# A helical minibinder against a cyanobacterial ester cyclase

The starting design is a 72-residue, three-helix minibinder that lays its second helix across an ester cyclase from Cyanophyceae. Nothing here is measured in a laboratory: the structures and the effect of each change are computed predictions.

Target sequence: MMYTQQTDYKTVIRDRFYHQAVDGNHLELIDEIFSPDCKFYASGEQEAVGRDAFKDYLSLFREALNFRHSVDDQIAEGDKVTTRWTVRGKHTKSLLGYEGRGNEVLYSGISIFEFNGSGQVVEVWSAFDQLGLHKQLGAAEPTPF

Starting binder: MSRLEELYERAKEEVERRGLSEEAREEATVVVDFAFAFYGAALRAAGRDGDDEAADALYERVLSRVEAFSEQ

On helix 2, binder F34 sits among target F61, L96, F128, Q130 and H134, while binder F38 lies against target F40, Y41, A42, E45, V49 and Y57. Binder Y39 hydrogen-bonds to target E45 and the backbone of E47. Helix 1 reaches the target's L96 loop, and helix 3 offers R61 and R65 to target E47 and E45, respectively.

Each variant is built on the best design so far, called the template, and compared with it. Changed positions always belong to the binder.

## Helix 3 and the acidic loop

R65→I replaces an arginine that forms a salt bridge with target E45 and a hydrogen bond to the backbone of G44. Applied to the template, it is predicted to disfavor binding strongly. No reliable bound arrangement emerges, probably because a short hydrocarbon side chain can make neither polar interaction.

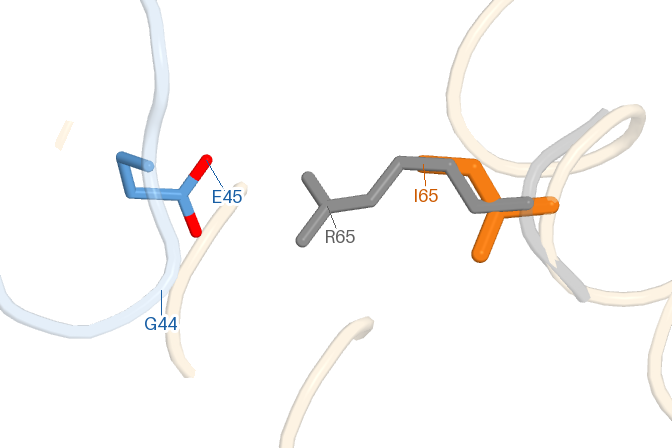
R65→I laid onto the template's pose beside target G44 and E45, with the old side chain gray, the new one orange and target residues blue. In every panel, a dashed line is a polar contact in that particular model; the text follows the consensus of the predictions, so the two can differ.

## The face of helix 2

F34→L, A37→P and A45→G come together. F34 fills its largely hydrophobic site, A37 grazes target Y57, L60 and L96, and A45 rests on target D52 and A53. The predicted verdict is a severely impaired binder, with no dependable placement. Proline removes a backbone hydrogen bond and glycine adds flexibility, so a weakened helix is plausible, although no single change is isolated.

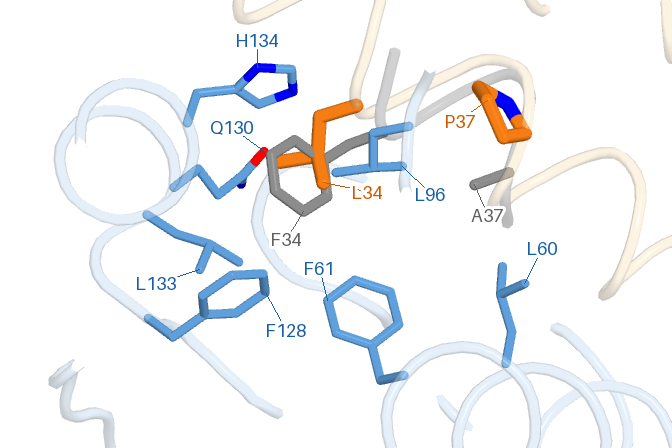
F34→L and A37→P near target L60, F61, L96, F128 and H134.

F34→E with A37→F alters the ring that meets target F61 and F128 and the alanine close to target Y57. The expected effect on affinity is highly detrimental. The binder's position becomes uncertain. Burying a carboxylate among nonpolar groups may be costly, and a ring at position 37 may crowd the interface.

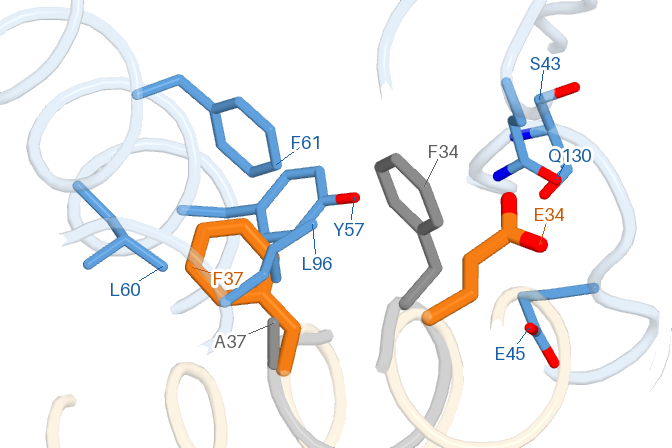
F34→E and A37→F on the template's pose, with target Y57, L60, F61 and L96.

Another variant combines E26→D, at a residue that only brushes target L131 and K135, with F34→A and A37→P at the same two central sites. With these changes, the complex is predicted to form much less readily, and no clear docking remains. Alanine could leave a cavity where the ring was, while proline could distort the helix.

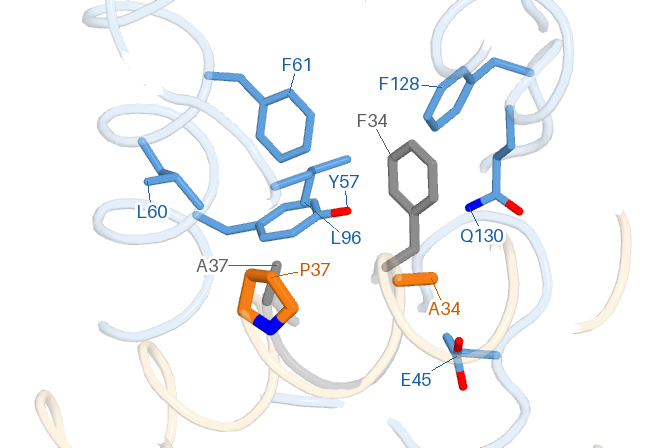
F34→A and A37→P on the template's pose, with target Y57, F61, L96 and F128.

V30→I, F34→L and F38→W change both central rings and a valine that touches target Q130, L131 and H134. The computed verdict is neutral, and the template is kept. I30 retains its partners, L34 loses target F61, and W38 adds target F54. Binder A37 gains contact with target Y57 and binder A41 with target A53 and D56, while binder T29 leaves target H134. These gains and losses may cancel. Since leucine at 34 is tolerated here, the proline or glycine becomes the likelier cause of the earlier loss.

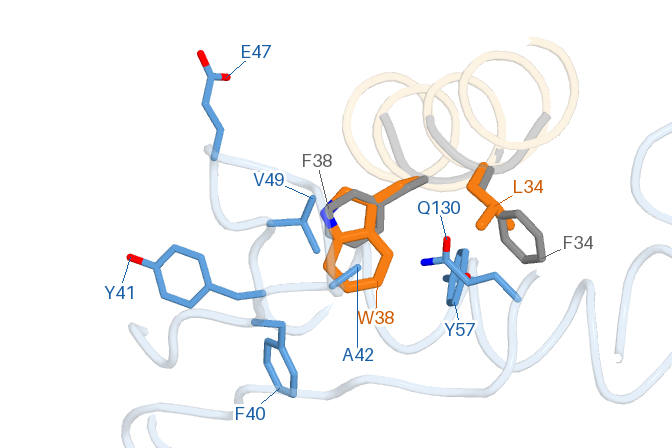
F38→W and F34→L with target F40, Y41, V49, Y57 and Q130.

E26→D, F34→M and F38→N alter the glutamate near target K135 and the rings facing target F128 and Y57. Put simply, this binder is expected to stick far less tightly. It has no trustworthy modelled position. Methionine remains hydrophobic, so the small, polar asparagine is a reasonable suspect, though the effects cannot be separated.

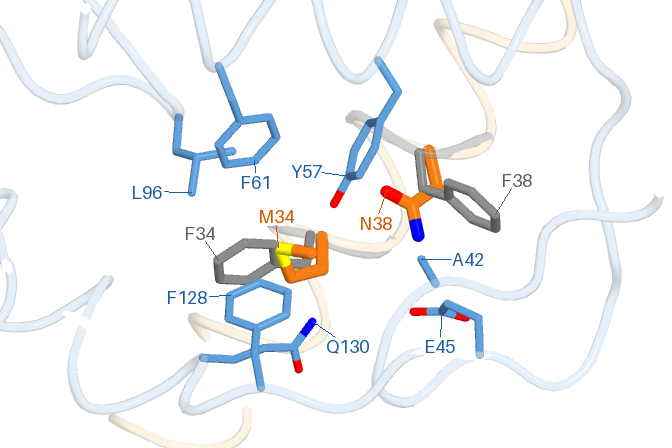
F38→N and F34→M on the template's pose, with target A42, Y57, F61 and F128.

A42→Y and A45→D replace alanines that lie against target V49 and against target D52 and A53, respectively. Applied to the template, the pair strongly disfavors predicted binding and leaves the docking unresolved. Tyrosine may be too large for this close approach, and aspartate may be repelled by target D52 and D56.

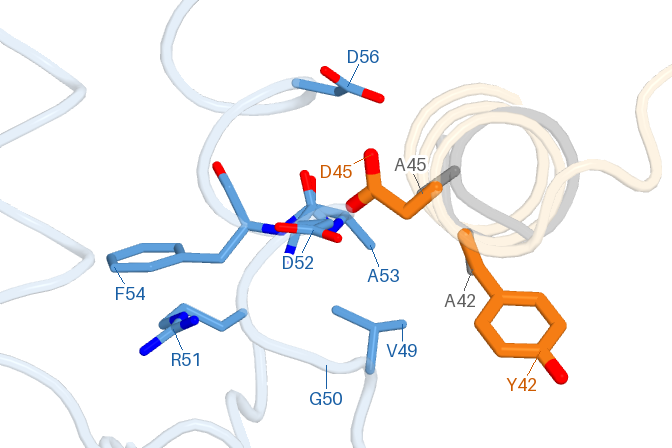
A45→D and A42→Y on the template's pose, with target V49, D52, A53 and D56.

## The flanking helices

R65→V returns to the arginine that engages target G44 and E45. The prediction is a greatly impaired binder, without a settled pose. Valine and isoleucine give the same result as single changes, suggesting that the arginine's reach and charge matter. Both are also β-branched, which suits a helix less well.

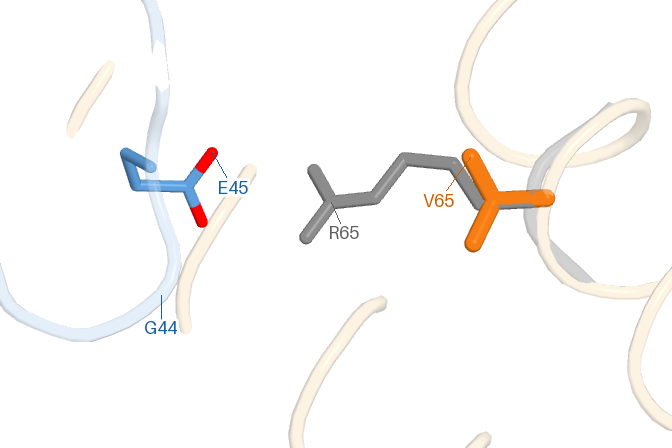
R65→V on the template's pose, beside target G44 and E45.

Y8→W replaces a helix 1 tyrosine that hydrogen-bonds to the backbone of target L96. The predicted effect on affinity is beneficial. W8 gives up that bond and presses against the same leucine. Its broad ring probably gains more by covering nonpolar surface than the tyrosine did from a bond that water can also supply. W8 enters the template.

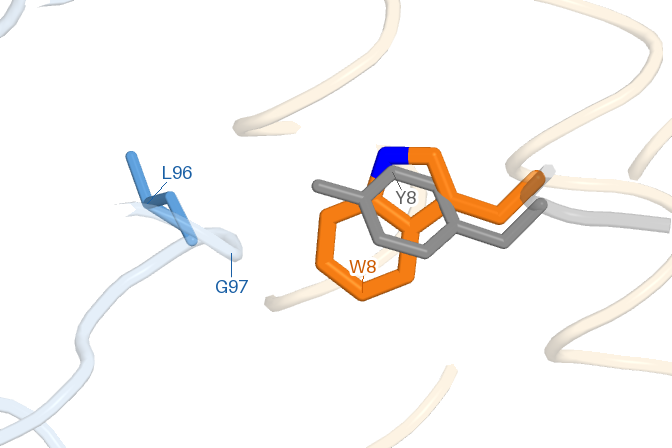
Y8→W beside target L96 and G97.

## Helix 2 and the adjoining helix 1

E16→V changes a residue with no lasting target contact, and F38→H changes the ring now against target F40, A42, E45, V49 and Y57. The resulting complex is expected to form far less readily, and its geometry is uncertain. Histidine, like asparagine, may be too small and polar for this site, although V16 could also unsettle helix 1.

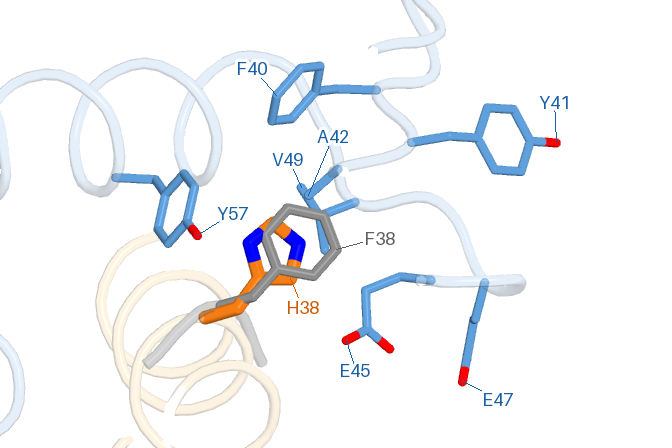
F38→H on the template's pose, with target F40, A42, V49 and Y57.

E26→V, F34→N and A41→R affect three contacts: the salt bridge that E26 now makes with target K135, the packing around target F61 and F128, and an alanine against target Y57. The computed verdict is a large loss. No convincing complex remains to inspect, but a missing charge pair, a buried amide and a crowded arginine could each contribute.

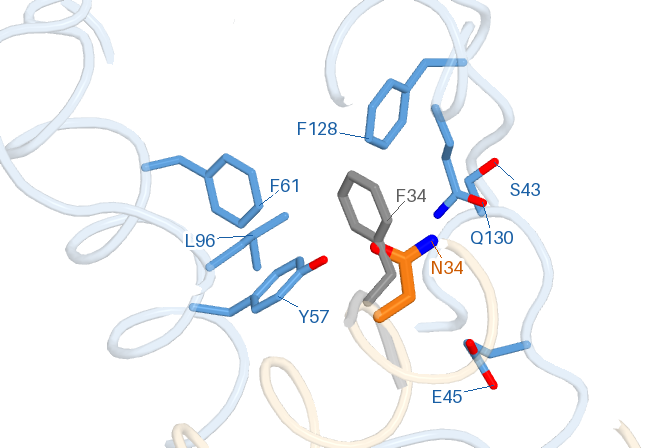
F34→N on the template's pose, with target F61, L96, F128 and Q130.

E13→Y and R25→L, at positions without steady target partners, accompany A42→I, which faces target V49. In short, the binder is predicted to hold much less tightly. It cannot be placed with confidence. As with tyrosine, bulk at binder position 42 may push the helix away, though the other changes could disturb the fold.

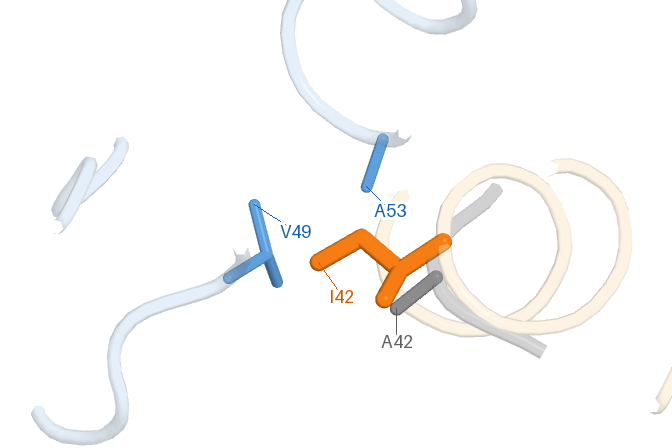
A42→I on the template's pose, beside target V49 and A53.

K12→F and E26→L replace a lysine that skims target L96 and Y98 and the glutamate paired with target K135. Applied to the template, they are predicted to disfavor binding sharply. Neither new side chain keeps a steady target contact, and binder T29 loses target H134. Removing the salt bridge may loosen this end of helix 2, but the share due to F12 is unknown.

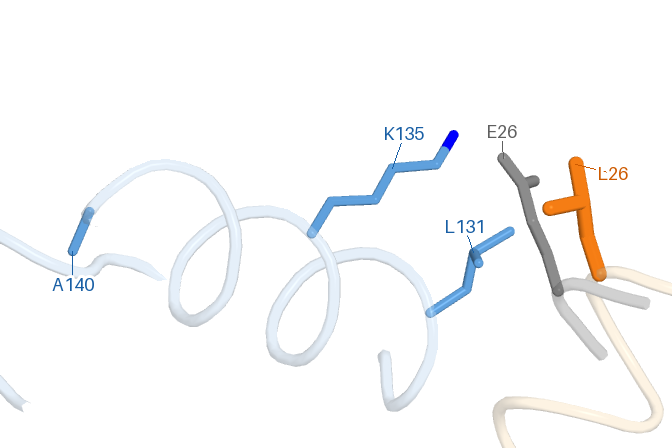
E26→L with target L131, K135 and A140.

## The far end of helix 2 and the outer surface

E9→L and E71→S fall outside the interface, while the accompanying A45→V sits against target D52 and A53. The predicted verdict is an improved binder. V45 keeps both partners and adds target D56. Binder A41 also gains target A53 and D56, and binder F34 gains target L133. L9 and S71 make no steady contact, so a snugger fit at 45 is a plausible but unisolated explanation. All three changes are carried forward.

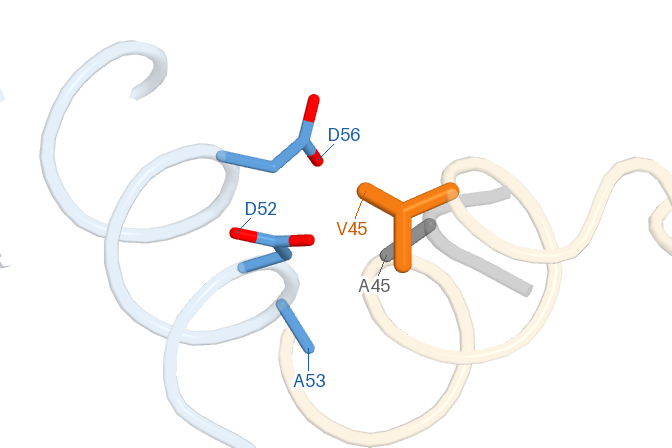
A45→V with target D52, A53 and D56.

R18→M in helix 1 and G50→N in a loop alter residues with no persistent target contact. The expected effect on affinity is beneficial. Neither new residue engages the target, although binder K12 gains a hydrogen bond to the backbone of target L96. Contacts at the changed sites do not explain the gain, which may be indirect. Both changes join the template.

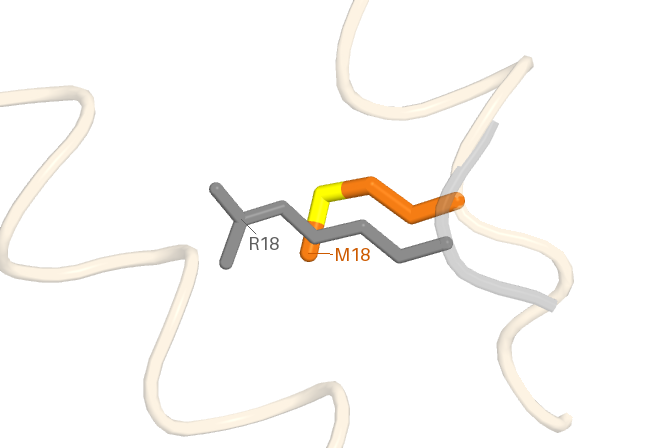
R18→M, with no target residue near enough to draw.

R44→Y replaces an arginine that forms a salt bridge with target D56. With this change, the complex is predicted to form much less readily. Y44 hardly reaches the aspartate, and binder K12, T29 and A37 lose their contacts with target L96, H134 and Y57, respectively. The charge pair probably helps seat the whole binder, and the template keeps R44.

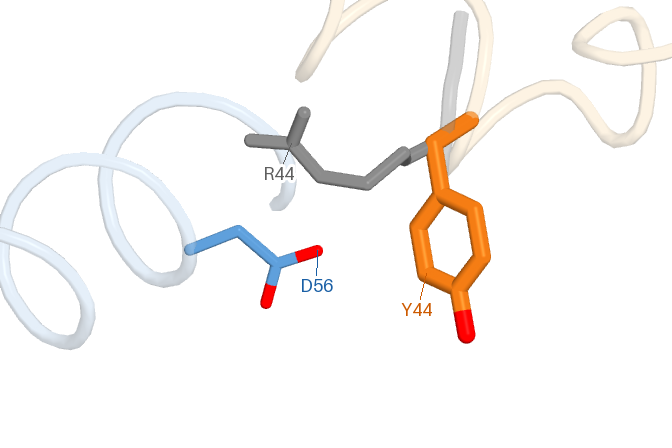
R44→Y beside target D56.

## The interface as a whole

The best design carries Y8→W, E9→L, R18→M, A45→V, G50→N and E71→S. It is predicted to bind far better than the start, with a confidently modelled interface.

Final binder: MSRLEELWLRAKEEVERMGLSEEAREEATVVVDFAFAFYGAALRVAGRDNDDEAADALYERVLSRVEAFSSQ

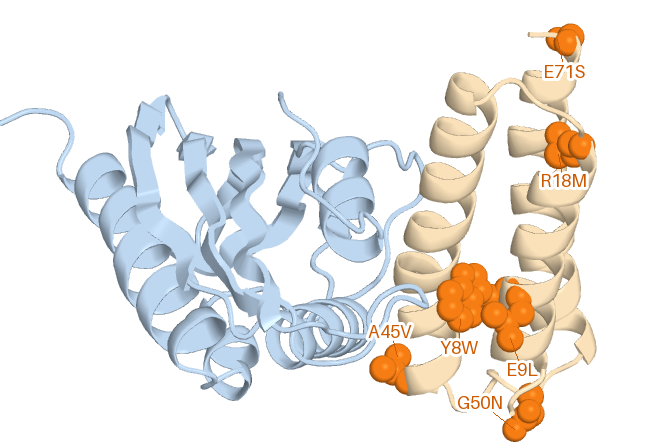
The final complex, with the target pale blue, the binder pale orange and side chains that differ from the start as orange spheres.

The predictions favor an unbroken helix 2 with large hydrophobic side chains at binder positions 34 and 38. Phenylalanine serves at both, and leucine at 34 with tryptophan at 38 is tolerated alongside I30. Around them, the favored binder keeps alanine at 37, 41 and 42, accommodates valine at 45, and covers target L96 and G97 with tryptophan at 8. Binder T29, V30, D33 and Y39 add further contacts, though none is tested alone.

At the edges, the predictions favor complementary charges: binder R44 against target D56 and binder R65 against target E45, both supported by single changes. Binder E26 with target K135 has less direct support, and binder R61 with target E47 is untested. They argue against removing the tested salt bridges and, on the evidence of combined changes, against polar residues at 34 or 38, bulk at 37, 41 or 42, negative charge at 45, and introducing proline or glycine along the contact face of helix 2.